The target is 5-carboxymethyl-2-hydroxymuconate delta isomerase from Alphaproteobacteria.

Target sequence: MPHFIVEYSGNLEDALDIGALCEVIRATAAGIDTFPMPGIRVRAFRADHWAIADGDPKHGFIDISIRLRAGRAPEVKQAAAAEVFEAVRAFVAPVMAQRSLALSLEMRDIDPDLSPKTGSIRDHL

Starting minibinder sequence: PSKQELFDELVKKVRRFLIGIFAKYVNQKQAAWALKKTNDFKHEIKGMSLEEKYRRLEEFLKNAFKHFDKERAKELAKQ

This is the structural model for those sequences.
Amino acid sequence: MPHFIVEYSGNLEDALDIGALCEVIRATAAGIDTFPMPGIRVRAFRADHWAIADGDPKHGFIDISIRLRAGRAPEVKQAAAAEVFEAVRAFVAPVMAQRSLALSLEMRDIDPDLSPKTGSIRDHL
Amino acid sequence: PSKQELFDELVKKVRRFLIGIFAKYVNQKQAAWALKKTNDFKHEIKGMSLEEKYRRLEEFLKNAFKHFDKERAKELAKQ
């Protein structure tokens, strides 16, 4: 059950299609063996208020948190995180070329002993 | 690296390239579409010989660039 949580500053919506960003993340993850396709869940949250660096309102951010079940080797996780980051970077590059934008990503382990789950998505694939 | 690993790395490079050119020259929705089509291609070639995988990659790229030209022309017509 890999989760991809996107947080972004609201001032990006005039230049960035957040739905397309979520789809880029979903499709990238679906192409990586590290992420079980049926468990991929991507969502985005707009920050309605933000303050960045020197406080200039022109700055924007995109921050991506990946939560992945523990048990994979560190190099496998690093490669998977890099693939997601590079896809997003290529996607936003035209926006970043024209305005102040920070892009960041972090992957964290999900504790398998503290993460019960259920669902019916597999029945509808 | 094995010949199969070199092909897999090439597909990753193709994927990043298509995302970039569609996002830059077409639009963001088409960049997401191009990525989905690259994944469909990768799935379709599973189990094929390496020779056939390279042949299918060439076909995939020709079709992707044909679609790029069509969609780019639509974007230019809006200006």

All structures and binding effects described here are computed rather than measured.

The first design carries K24→S, and in simulations of the complex it is predicted to bind about as favorably as the starting sequence. K24, on helix 1 of the binder, rests against target P94, whereas the shorter serine only grazes that ring. Giving up the packing costs nothing evident, which suggests that it contributes little. The starting design remains the incumbent.

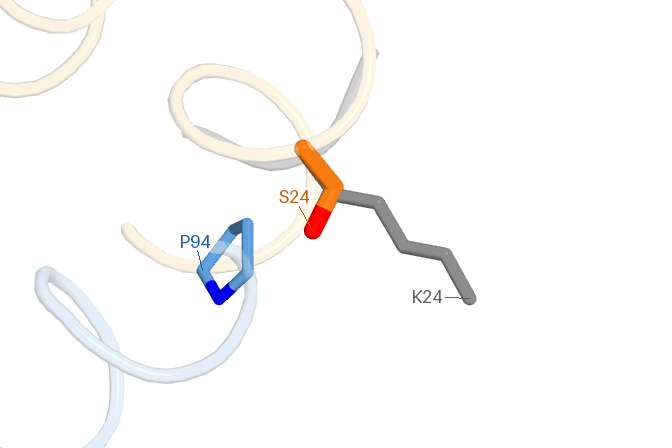
Binder K24→S beside target P94, with the old side chain in gray, the new one in orange and the target in blue. Each close-up shows one of several predicted models, with close polar atoms joined by dashes; some don't hold up in repeat predictions, and the text doesn't count them.

For K24→I, the predicted call is worse. The lysine lies against target P94, but the isoleucine cannot be placed reliably, so no new contacts explain the loss. Since serine is tolerated, the trouble may be a branched, greasy side chain at a position better suited to polar ones.

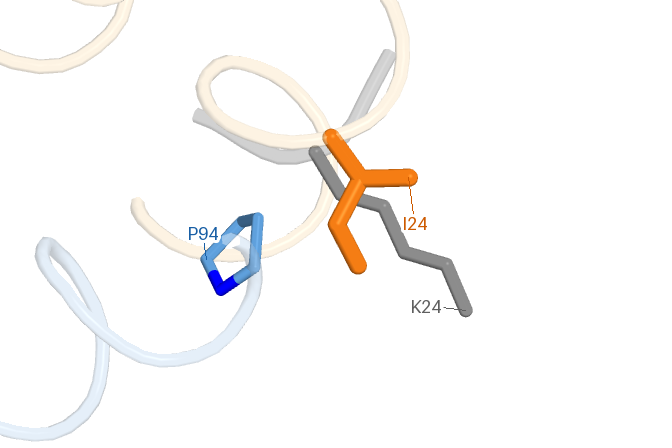
Binder K24→I, shown with target P94.

Relative to the incumbent, Q28→Y is predicted to bind less well. Q28, on binder helix 2, hydrogen-bonds to the backbone of target A15 and D17 while packing against target L16, D17 and F91. A glutamine amide can both donate and accept hydrogen bonds, which suits the exposed backbone of a loop. The tyrosine variant yields no trustworthy geometry, but a large, rigid ring is unlikely to reproduce that arrangement.

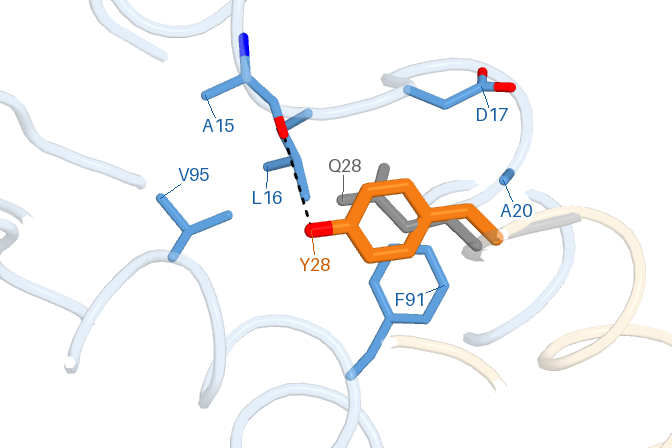
Binder Q28→Y among target A15, L16, D17 and F91.

When Q28→I is introduced, the modelled complex is weaker than the incumbent's. Where the isoleucine sits is uncertain, but its side chain cannot make the glutamine's hydrogen bonds to target A15 and D17. Hydrophobic surface alone seems a poor substitute, even beside target L16 and F91.

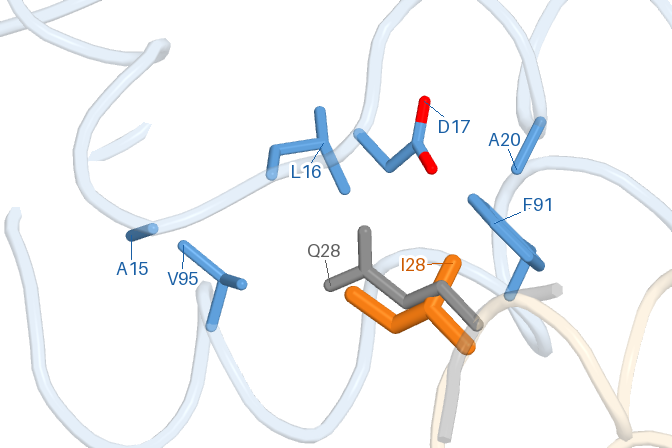
Binder Q28→I with target A15, L16, D17 and F91.

In simulations, the L35→F variant is predicted to bind less favorably than the incumbent. L35, on binder helix 2, lies against V24, A27 and T28 of a target helix. The phenylalanine has no dependable placement, so it is only an inference that the ring needs more room than these facing helices allow.

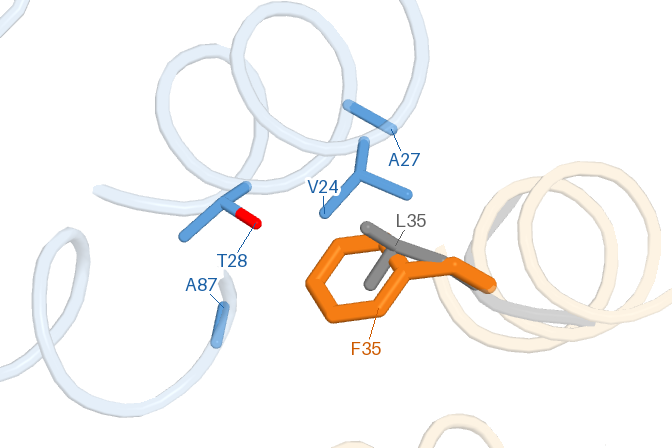
Binder L35→F opposite target V24, A27, T28 and A87.

With R16→V, the computed verdict is better. On binder helix 1, the arginine only brushes target E86 and A90, and the valine is similarly light on target E86, R89 and A90. These contacts do not account for the gain, though removing a long, positive side chain near target R89 could help. This design becomes the incumbent, and V16 is carried forward.

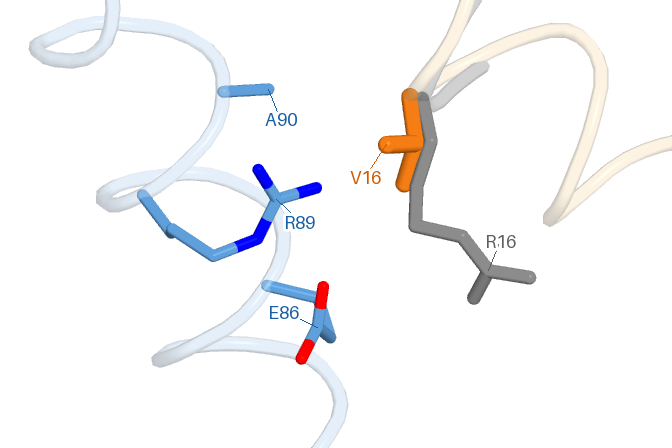
Binder R16→V near target E86, R89 and A90.

Compared with the new incumbent, I19→L + Q28→L + L35→F is expected to bind far worse. Before the change, binder I19 sits on target A87, A90 and F91, binder Q28 bonds to the target loop, and binder L35 meets target V24, A27 and T28. None of the replacements can be located with confidence. Leucine at 28 lacks the amide, and L35→F is already unfavorable alone, so the effect of I19→L cannot be separated out.

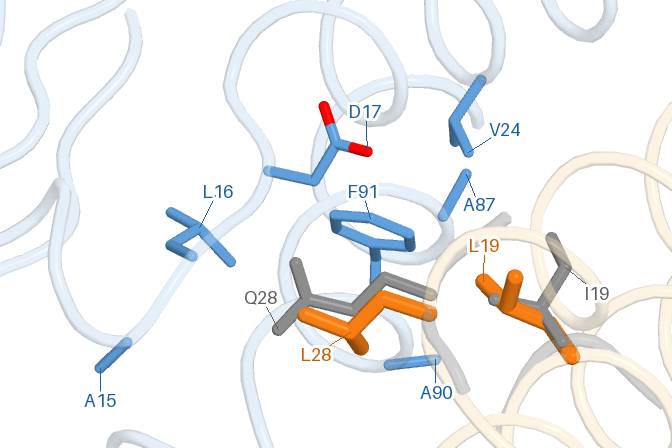
Binder Q28→L and I19→L with target A15, L16, D17, A87, A90 and F91.

When K24→E is introduced, the predicted complex is about as tight as the incumbent's. Glutamate leans on target P94 as lysine does. Reversing the charge makes little difference, which argues against any important electrostatic role here and agrees with the tolerance for serine. The incumbent keeps K24.

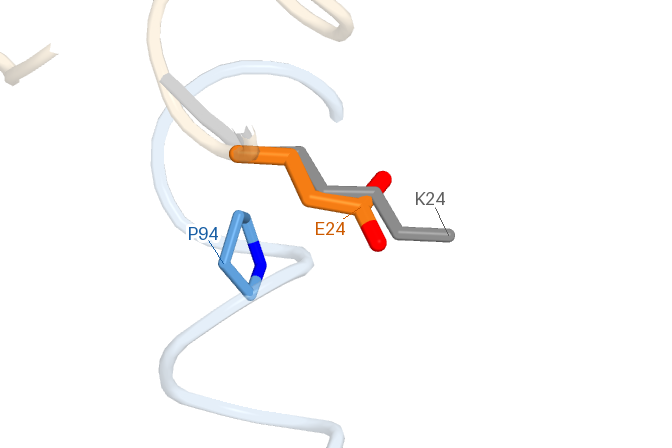
Binder K24→E next to target P94.

In simulations of the complex, the N39→T variant is predicted to bind far more favorably than the incumbent. The asparagine, on binder helix 2, hydrogen-bonds to the backbone of target A27. Threonine keeps that bond and adds packing against target A30. Elsewhere on the same helix, binder A32 gains contact with target A20, and binder H43 forms a hydrogen bond to the backbone of target A30.

Threonine offers a hydroxyl and a methyl on a short side chain, a good match for backbone flanked by alanines. The added contacts on either side suggest that it lets helix 2 settle more closely along the target. The incumbent now carries R16→V + N39→T.

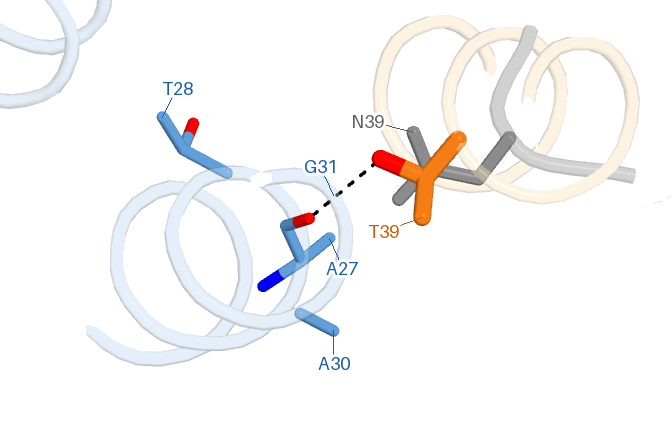
Binder N39→T against target A27, T28, A30 and G31.

For A31→F, the predicted call is far worse. A31, on binder helix 2, touches target F91, and the phenylalanine extends that contact to target V24 and A90. Helix 1 pays for it: binder K12 loses its packing on target E83, binder R15 loses its salt bridge to the same glutamate, and binder I19 comes off target A87. Binder K36 also ends up near the like charge of target R26. The ring probably acts as a wedge, gaining local contact while unseating the wider interface.

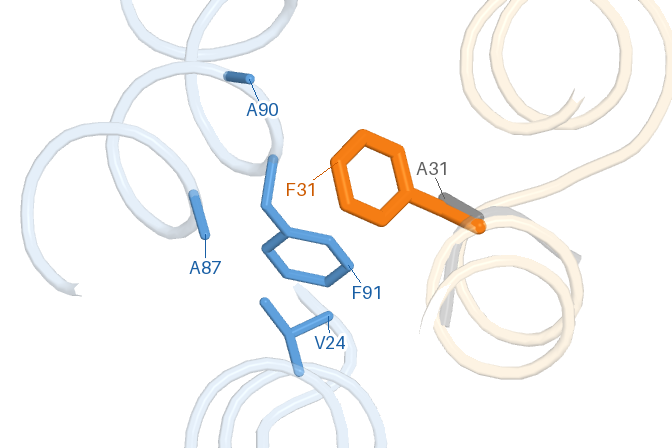
Binder A31→F with target V24, A87, A90 and F91.

Relative to the incumbent, I19→H + K29→M + L35→Y is predicted to bind much more weakly. The model is too uncertain to show new contacts, leaving only chemistry to go on. Histidine brings polarity to the position facing target A87, A90 and F91, and methionine cannot keep the lysine's salt bridge to target D17. Tyrosine, like phenylalanine, adds bulk opposite target V24, A27 and T28. Any of these could contribute.

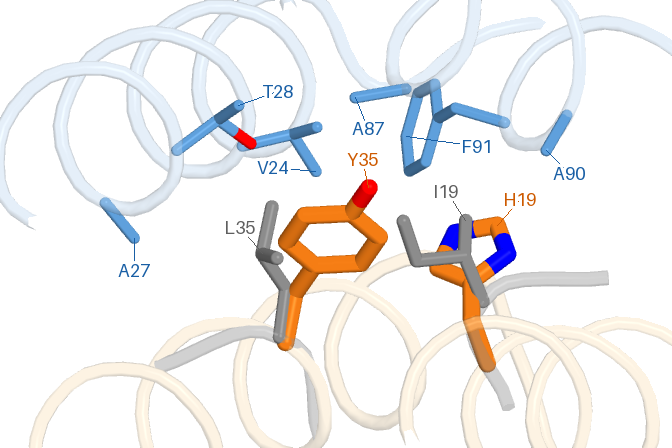
Binder L35→Y and I19→H with target V24, A27, T28, A87, A90 and F91.

Introducing Q28→K makes the modelled complex far weaker than the incumbent's. The glutamine bonds to the backbone of target A15 and D17, while the lysine's position cannot be established. One might expect lysine to pair with the acidic side chain of target D17, but it is longer than glutamine and can only donate hydrogen bonds. With aromatic, aliphatic and basic replacements all losing ground, the reach and geometry of the amide appear to matter.

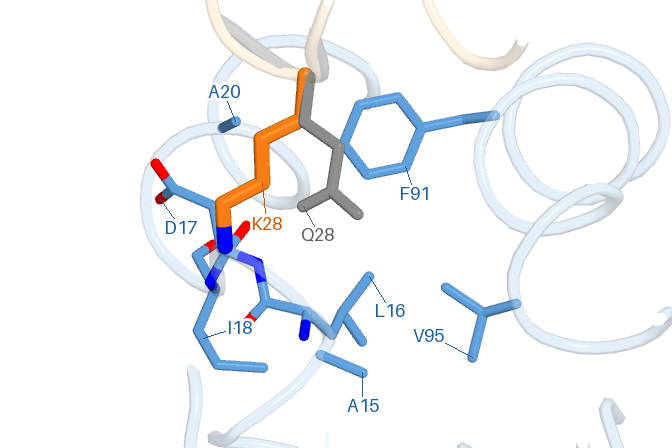
Binder Q28→K laid onto the earlier design's pose, with target A15, L16, D17 and F91.

In simulations, the A32→S variant is predicted to bind less favorably than the incumbent. Both alanine and serine pack from binder helix 2 against target A20 and E23, so the contacts leave the difference unexplained. A hydroxyl may be costly to strip of water here when it gains no hydrogen bond to the target.

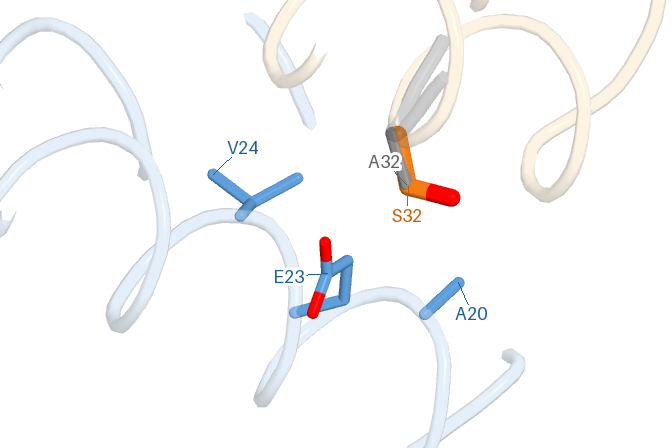
Binder A32→S facing target A20, E23 and V24.

With L35→A + M48→L + F65→L, the computed verdict is far better. Alanine at binder position 35 retains contact with target V24 but no longer reaches target A27 or T28. Binder R15 now packs against target T28 and gives up its salt bridge to target E83, which pairs with binder K42 instead. Binder T39 also gains packing on target G31. Binder positions 48, in a loop, and 65, on helix 3, make no consistent contact with the target before or after.

A plausible reading is that a smaller residue at 35 lets the helices seat better, consistent with the poor showing of designs with rings there. L35→A is never tested alone, however, and the other mutations could act through the binder's own fold. All three pass into the incumbent.

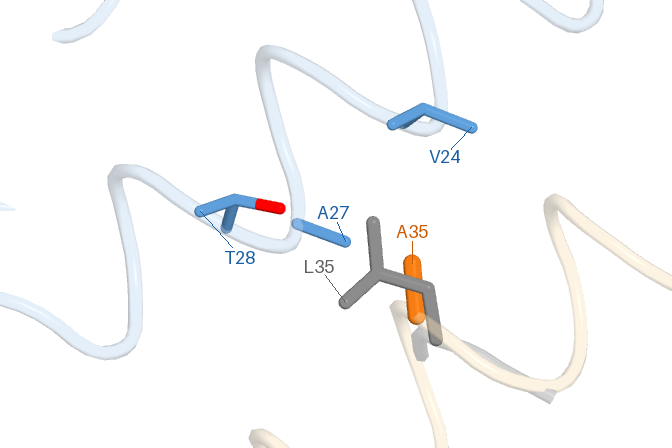
Binder L35→A opposite target V24, A27 and T28.

Against this incumbent, K12→R is expected to bind about equally well. The lysine on binder helix 1 packs against target E83, and arginine does likewise without forming a salt bridge. Either long, basic side chain seems adequate, and K12 stays.

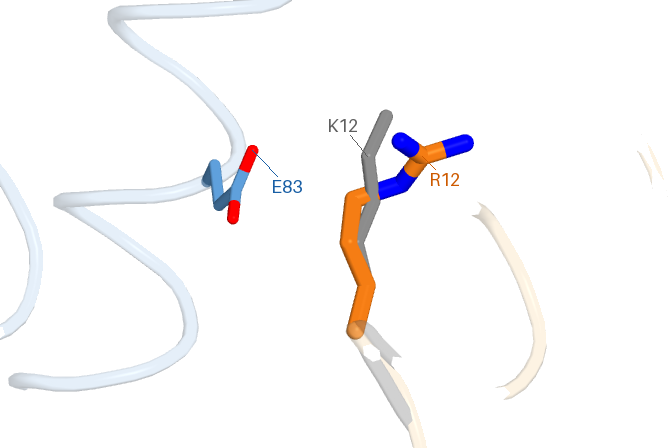
Binder K12→R beside target E83.

When A23→F is introduced, the predicted complex is weaker than the incumbent's. A23, on binder helix 1, nestles against target F91 and P94. Phenylalanine keeps both and reaches target L16, while binder V16 gains packing on target A90. The added contacts do not explain a loss, though crowding in a space suited to a methyl group might.

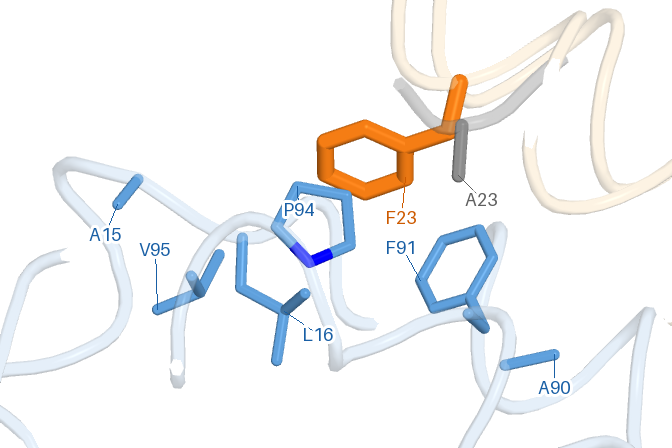
Binder A23→F with target L16, A90, F91 and P94.

From simulations of the complex, the A32→H variant is expected to bind less favorably than the incumbent. The alanine touches target A20 and E23, whereas histidine retains only the glutamate contact. Taken with the serine result, this suggests that the position prefers a side chain that is both small and nonpolar.

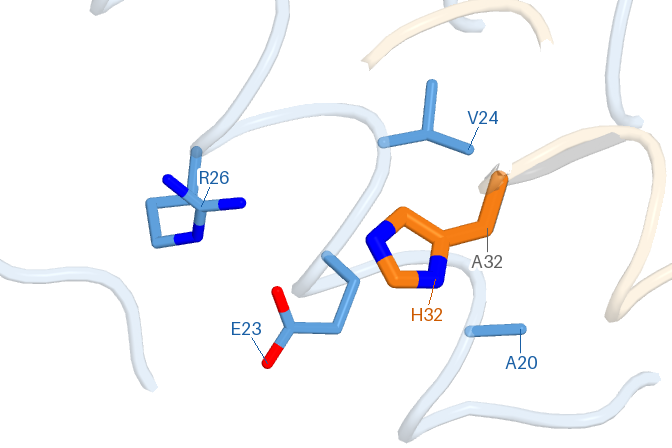
Binder A32→H near target A20, E23, V24 and R26.

The best design overall carries R16→V + L35→A + N39→T + M48→L + F65→L. It is predicted to bind far better than the start, and its interface is modelled with confidence.

Final sequence: PSKQELFDELVKKVRVFLIGIFAKYVNQKQAAWAAKKTTDFKHEIKGLSLEEKYRRLEEFLKNALKHFDKERAKELAKQ

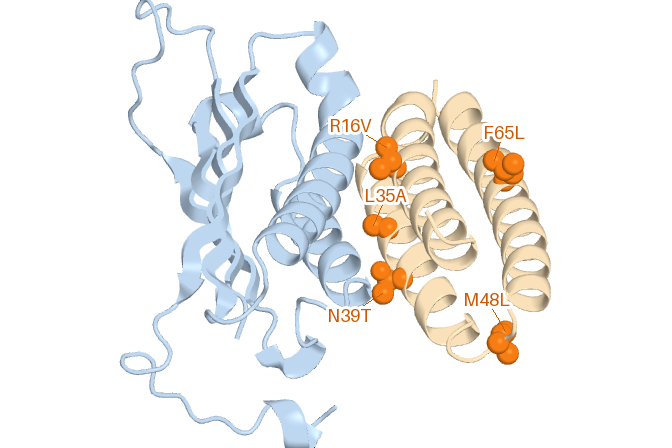
The whole final complex, with the target in pale blue, the binder in pale orange and side chains that differ from the start as orange spheres.

For this target, the predictions favor a binder that lays compact side chains against its alanine-rich helices and hydrogen-bonds to its backbone. On binder helix 2, that means glutamine at 28 for the target loop at A15 and D17, and threonine at 39 for target A27 and A30, with binder K42 and H43 bonding to the backbone of target G31 and A30. Binder I19, A23 and A31 supply nonpolar cover around target F91. Alanine is also favored at binder 32 and probably at 35, although its advantage there is seen only alongside leucines at 48 and 65.

Salt bridges complete the modelled interface, from binder K29, K42 and K46 to target D17, E83 and D33 respectively, though none is tested in isolation. Binder position 16 does better with valine than arginine, 12 accepts lysine or arginine, and 24 accepts lysine, serine or glutamate but fares worse with isoleucine. The predictions disfavor replacing the amide at binder 28, adding polarity or bulk at 32, and putting aromatic rings at 23, 31 or 35, even where a ring touches more of the target.